Swapping side chains on a nanobody against an Mrr-like N-terminal domain

The starting design is a nanobody that rests all three CDR loops on a largely helical surface of its target, a bacterial restriction system protein with an Mrr-like N-terminal domain. Structures and binding outcomes alike are computer predictions, not measurements.

Target: MTRYDLPDILYKAIKDMGGQTNIIDVCKYVWEKYKTDLQHSGDLFYSWQYDIRWAATELRKSGRMKAAEISPRGIWEIV

Starting binder: QVQLVESGGGLVQPRGSLRLSCAASGFTDYILIMSWYRQAPGKEREMVSTIMTVADVTNYSDSVKGRFTISRDNAKNTVYLHMNSLKPEDTAVYYCNAVSETEDPWGQGTQVTVSS

Co-folded model of the target and the binder:
């Protein structure tokens, strides 16, 4: 698993939670579902928490996630 | 504005114990992860332990598993590192790090010295 897997994982996490959620529930979801994969992913094990923020930026650049200014404070929403 | 303040470092004998504290303040967004790192003289800074603030999910480096415990208190934004069975190899400056949605500041560090 690499950091480039995280944007799709993030999108699916938000979708599974009804299309909107907060960053804490995302981090919980990713850890609960992918901790074994993360443990076998080398450097990503130490960086995935920073890379989740990057993944959100990538989804926003590609139009799959709403811009931070549009969503309520602390809420991550897919388009 | 955001601050992380470490405390609890000191001089301790081998096989001794110590508790480090890190108090976070001034954050305007949600803190996701709090971590302890350490840096010994002439070495790279290395991860010691992390805790996710939601569900208290913890991780440890192999060098400290079974000896160190990270915890967070009910007051939030304060984490502890309980260090047991200390070895001279644990001698380092210990740093607290917090990752929020927008920031990842570091504390100033607290010195832990384990006599040989």
């Amino acid at each position: 698993m690499t950091r480039y897997d995280l944007p799709d994982i993030l999108y699916k996490a938000i979708k599974d939670m009804g299309g909107q959620t907060n960053i804490i529930d995302v981090c919980k979801y990713v850890w609960e579902k992918y901790k074994t994969d993360l443990q076998h992913s080398g450097d990503l094990f130490y960086s995935w928490q920073y890379d989740i923020r990057w993944a959100a930026t990538e989804l926003r650049k590609s139009g799959r996630m709403k811009a931070a200014e549009i969503s309520p404070r602390g809420i991550w929403e897919i388009v | 504005q955001v601050q992380l303040v470490e405390s609890g470092g000191g001089l301790v004998q081998p096989r001794g114990s110590l508790r480090l504290s890190c108090a976070a303040s001034g954050f305007t967004d949600y803190i996701l992860i709090m971590s302890w790192y350490r840096q010994a003289p002439g070495k790279e800074r290395e991860m010691v332990s992390t805790i996710m603030t939601v569900a208290d999910v913890t991780n440890y480096s192999d060098s400290v598993k079974g000896r160190f415990t990270i915890s967070r208190d009910n007051a939030k934004n304060t984490v502890y590192l309980h260090m047991n069975s200390l070895k001279p190899e644990d001698t380092a400056v210990y740093y607290c790090n917090a990752v929020s949605e927008t920031e990842d500041p570091w504390g100033q560090g607290t010195q832990v010295t384990v006599s040989s």

Numbering runs straight along each chain, with no antibody scheme. In CDR1, Y30, L32 and I33 meet target I24, I23 and Q49, respectively. CDR2 lies against target K28, W31 and W48, while CDR3 reaches target I23, Y50, R53 and W76. Every swap is on the binder, and each variant is compared with the parent, the best design up to that point.

V54Y replaces a CDR2 valine that rests on target K28. Were the binder to take this swap, it would be predicted to lose binding. No reliable pose emerges, so I can only suggest that the ring is too bulky beside this helix.

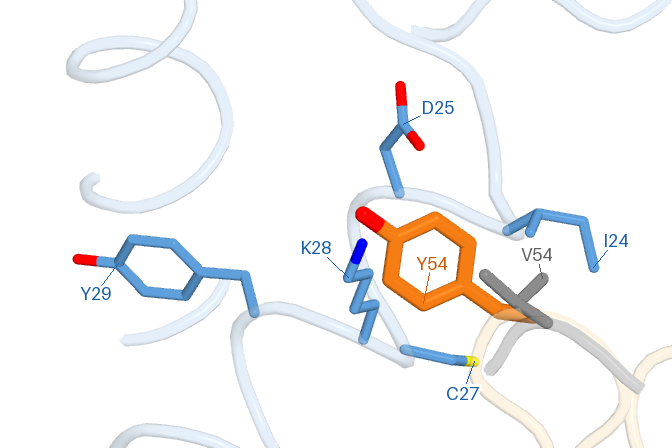
V54Y laid onto the parent's pose near target C27 and K28, with the old side chain gray, the new one orange and target residues blue. Only one of the repeated predictions is pictured each time, with dashes for its possible hydrogen bonds; the text follows the consensus of the predictions, so the two can differ.

Y30L changes the CDR1 tyrosine lying against target I24. The prediction is that it makes the binder bind worse. Its placement is uncertain, but being hydrophobic is apparently not enough at this position.

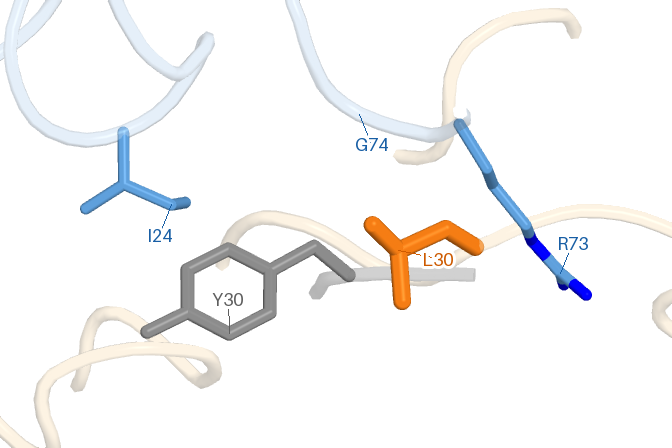
Y30L with target I24, R73 and G74.

V57I adds one carbon to a CDR2 residue touching target W31. Once it is in the sequence, predicted affinity is higher. The isoleucine keeps W31 and also reaches target F45 and Y46, probably filling that aromatic patch more fully. This becomes the parent.

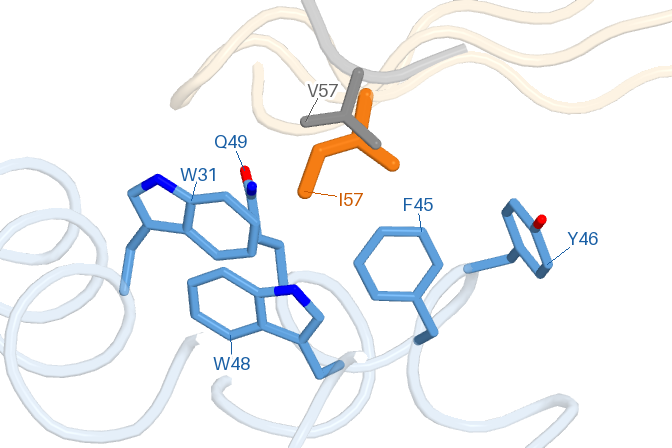
V57I by target W31, F45 and Y46, with the old binder laid onto the new pose.

Y30N alters the tyrosine that now contacts target N22, I23 and I24. The binder bearing it is expected to stick far less well than the parent. Without a dependable pose, the cause stays open.

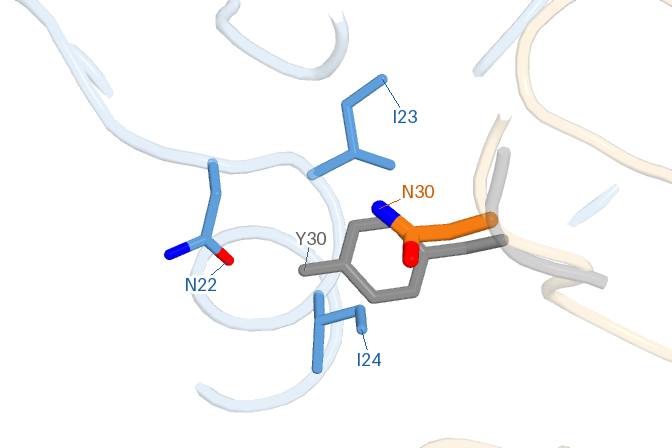
Y30N beside target N22, I23 and I24.

N59L+E103T changes a CDR2 asparagine against target Y46 and a CDR3 glutamate that only grazes target R53. The predicted effect is strongly unfavorable. The complex is too uncertain to interpret, and either swap could be responsible.

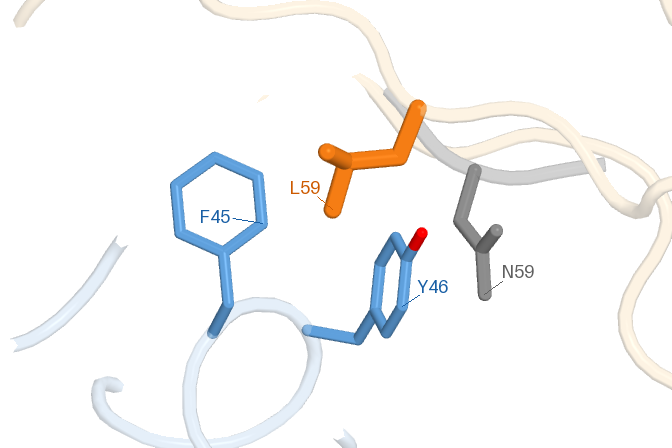
N59L next to target F45 and Y46.

E101F replaces a CDR3 glutamate that leans on target I23 and W76 and hydrogen bonds to the latter. With this swap, the binder would be expected to suffer a large loss of binding. No trustworthy pose results. Phenylalanine cannot accept that hydrogen bond and may also be too large.

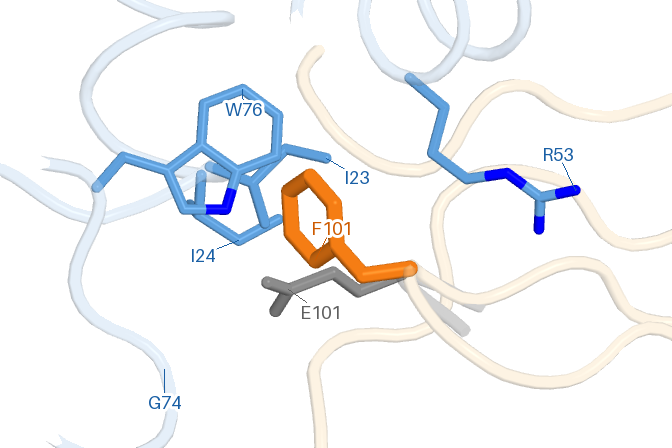
E101F laid onto the parent's pose among target I23, R53 and W76.

I33L+S100V changes an isoleucine now against target Y50 and a serine whose backbone hydrogen bonds to target R53. The pair is predicted to make the nanobody bind better. V100 keeps the bond, which needs no particular side chain, while L33 has no consistent contact.

Binder F27 gains target R73, Y30 trades target I23 for G74, and the L32 backbone bonds to target Q49, although V54 leaves target I24. A resettling of CDR1 may explain the gain, but neither swap can claim it alone. Both carry forward.

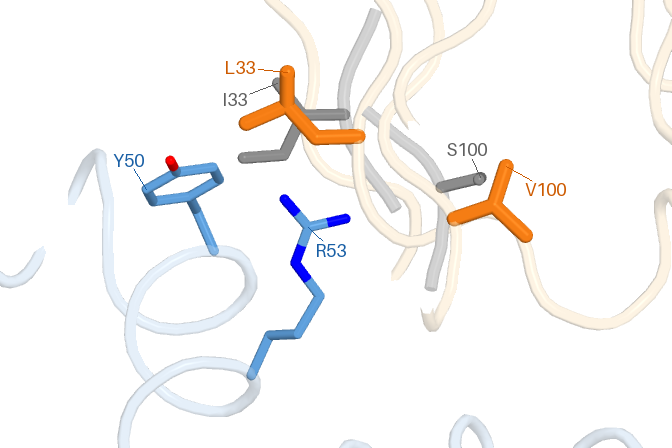
I33L and S100V with target Y50 and R53.

Y30F+I57R takes the hydroxyl off a tyrosine touching target N22 and G74, and puts a charge where isoleucine meets target W31, F45 and Y46. With both in place, computed affinity is much lower. No convincing pose appears. Arginine may suit that hydrophobic patch poorly, though Y30F could contribute.

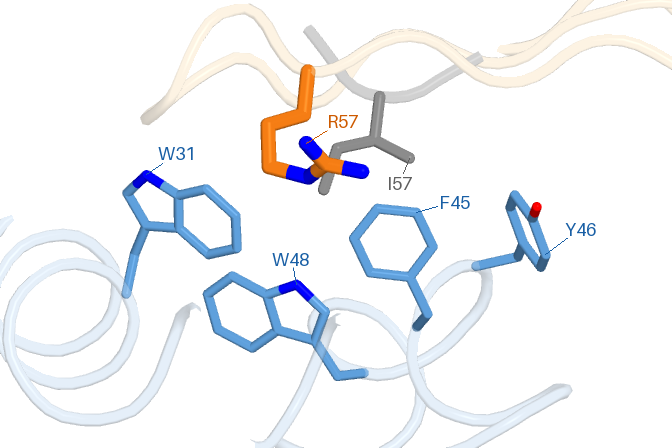
I57R against target W31, F45 and Y46.

L32D+I57V shortens that same isoleucine and replaces a leucine that contacts target I23 and R53 and bonds through its backbone to Q49. This binder is predicted to hold on far more weakly than the parent, and its pose is unresolved. Undoing V57I probably costs something, and aspartate beside target I23 may cost more.

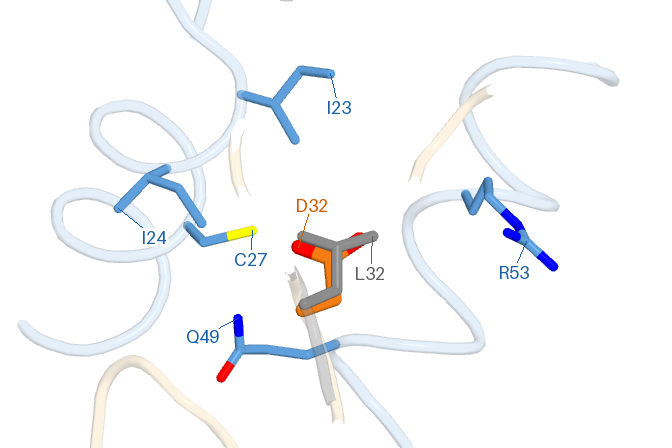
L32D laid onto the parent's pose near target I23, Q49 and R53.

A55G removes a CDR2 methyl group that sits against target W31. Its computed effect is strongly favorable. Glycine hardly reaches W31, and binder L33 gains target Y50. Meanwhile, hydrogen bonds from the L32 backbone and T53 to target Q49 disappear, as does V54's contact with target W48. These contacts don't explain the gain; perhaps glycine lets the loop turn with less strain. This is the new parent.

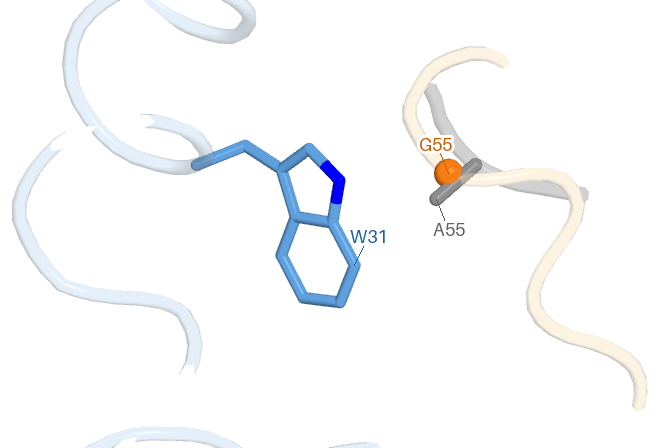
A55G beside target W31.

M52S shortens a CDR2 methionine lying on target Y46 and Q49. Were the binder to adopt it, the predicted result would be a steep loss of binding. The model finds no firm pose, and serine is plausibly too short to reach those residues.

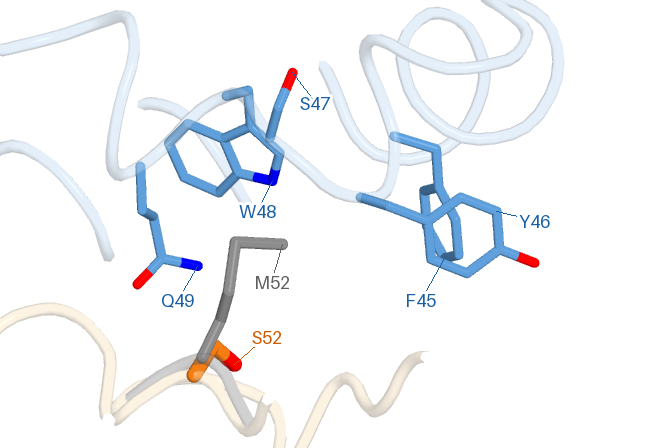
M52S laid onto the parent's pose along target F45 to Q49.

L33F enlarges the leucine resting on target Y50. It is predicted to make binding much worse. The ring still meets Y50, but binder T53 loses its backbone hydrogen bond to target Q49. The extra bulk may be nudging CDR2 out of position.

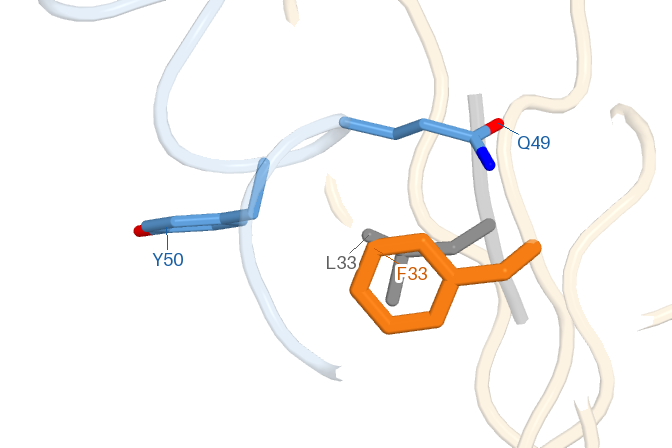
L33F with target Q49 and Y50.

L32Y+G55A enlarges the leucine against target I23 and R53 and restores the methyl where glycine skims target W31. Once these are in, expected affinity falls sharply, and no pose is credible. G55A reverses a large gain, so this says little about tyrosine alone.

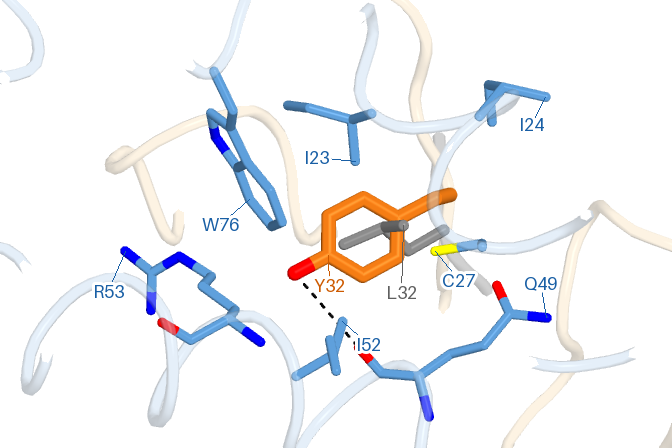
L32Y among target I23, Q49, R53 and W76.

D104Q neutralizes the CDR3 aspartate that forms a salt bridge with target R53. The binder carrying it is predicted to stick about as well as the parent. Glutamine only brushes target Y50 and R53, which suggests the bridge adds little, perhaps because water competes for it. The parent keeps D104.

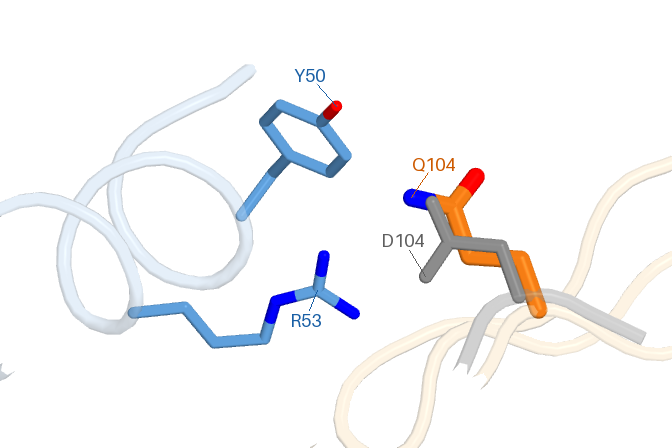
D104Q near target Y50 and R53.

Y30I+L32S changes the tyrosine on target N22 and G74 together with the leucine on target I23 and R53. The modelled effect is heavily unfavorable, with no settled pose. Losing leucine's hydrophobic contact is a plausible cause, but it cannot be separated from Y30I.

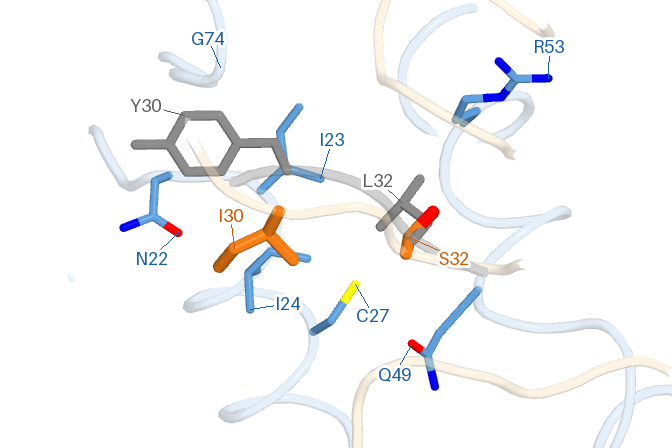
Y30I and L32S laid onto the parent's pose near target N22, I23, R53 and G74.

M52I+G55E branches the residue on target Y46 and Q49 and adds an acid at the glycine near target W31. Taking on both would bring a large predicted loss of binding. The binder cannot be placed reliably. Giving up glycine is a likely cost, and isoleucine may also lack reach.

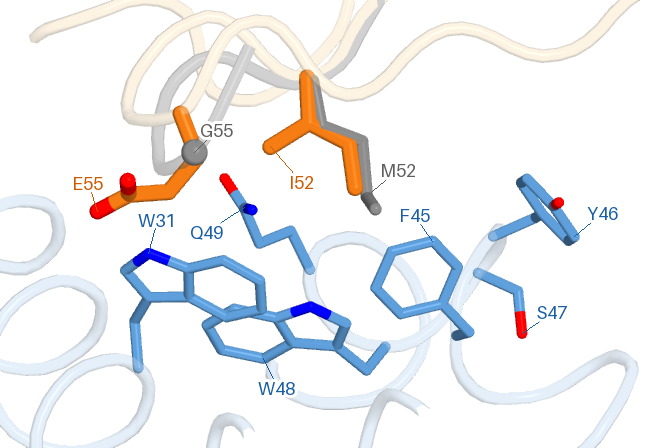
M52I and G55E laid onto the parent's pose by target W31, Y46 and Q49.

Y30S+M52Q trims the tyrosine touching target N22 and G74 and makes the methionine on target Y46 and Q49 polar. Together they are predicted to make the binder bind better. Q52 hydrogen bonds to the backbone of target F45, Y46, W48 and Q49, and nestles against Y46, S47 and Q49. S30 only skims target I23, I24 and G74, while binder F27 gains target G74 and L32 gains target Q49.

Glutamine offers roughly methionine's length with an amide tip, which would explain why it suits this site when serine does not. Still, neither swap is tested alone. Both join the parent.

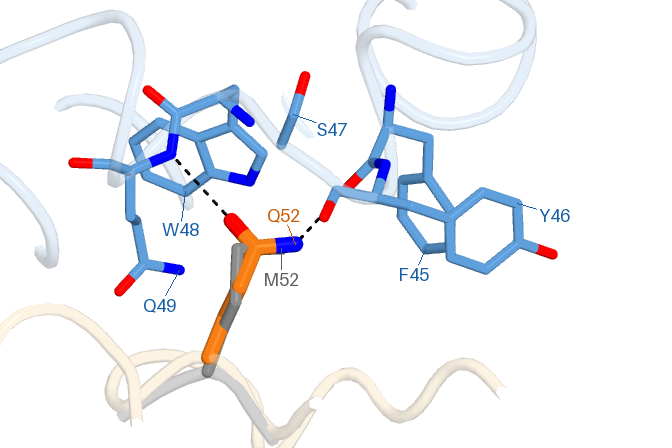
M52Q alongside target F45, Y46, S47, W48 and Q49.

L33G+E101D strips away the leucine on target Y50 and shortens the glutamate that touches target I23 and hydrogen bonds to W76 and the G74 backbone. With these in the sequence, predicted affinity is lower. D101 keeps I23 and W76 and adds a salt bridge to target R60, but loses the G74 bond. G33 scarcely reaches target Y50, which binder Q52 now contacts, and L32 loses target Q49. The new bridge apparently does not make up for these losses, though the blame cannot be divided.

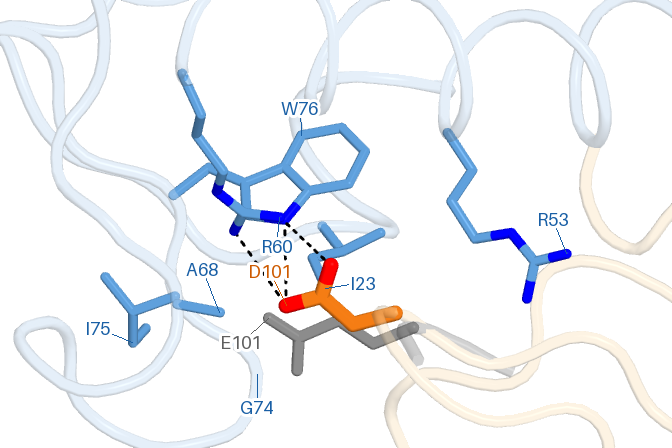
E101D with target I23, R60, G74 and W76.

The best design overall is the parent carrying Y30S+I33L+M52Q+A55G+V57I+S100V. It has a confidently modelled interface and is predicted to bind far better than the start.

Final binder: QVQLVESGGGLVQPRGSLRLSCAASGFTDSILLMSWYRQAPGKEREMVSTIQTVGDITNYSDSVKGRFTISRDNAKNTVYLHMNSLKPEDTAVYYCNAVVETEDPWGQGTQVTVSS

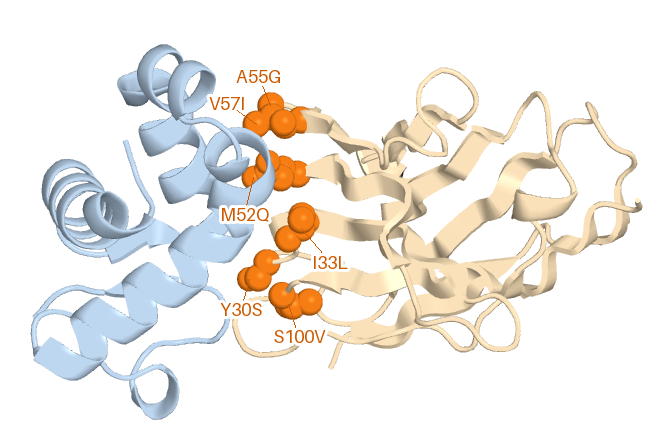
The whole final complex, with the target pale blue, the binder pale orange and side chains that differ from the start as orange spheres.

For this target, the predictions favor a close fit from CDR2. That means isoleucine at binder 57 against target W31, F45 and Y46, glycine at 55, and a compact valine at 54, whose backbone joins that of T53 in bonding to target Q49. Position 52 seems to need reach, and glutamine, paired with S30, supplies it along with hydrogen bonds to the target backbone.

In CDR1, they favor leucine at 32 against target I23 and R53, although its alternatives appear only in double swaps, and a medium aliphatic residue at 33 against target Y50. F27 covers target R73 and G74, while position 30 follows no simple rule. In CDR3, they favor glutamate at 101 bonding to target W76 and G74, with the backbones of V100 and E103 holding target R53. The charge at 104 looks optional.

The predictions argue against large rings at binder 33, 54 and 101, against serine at 52, and against giving up glycine at 55. An added salt bridge is no guarantee of better predicted binding here.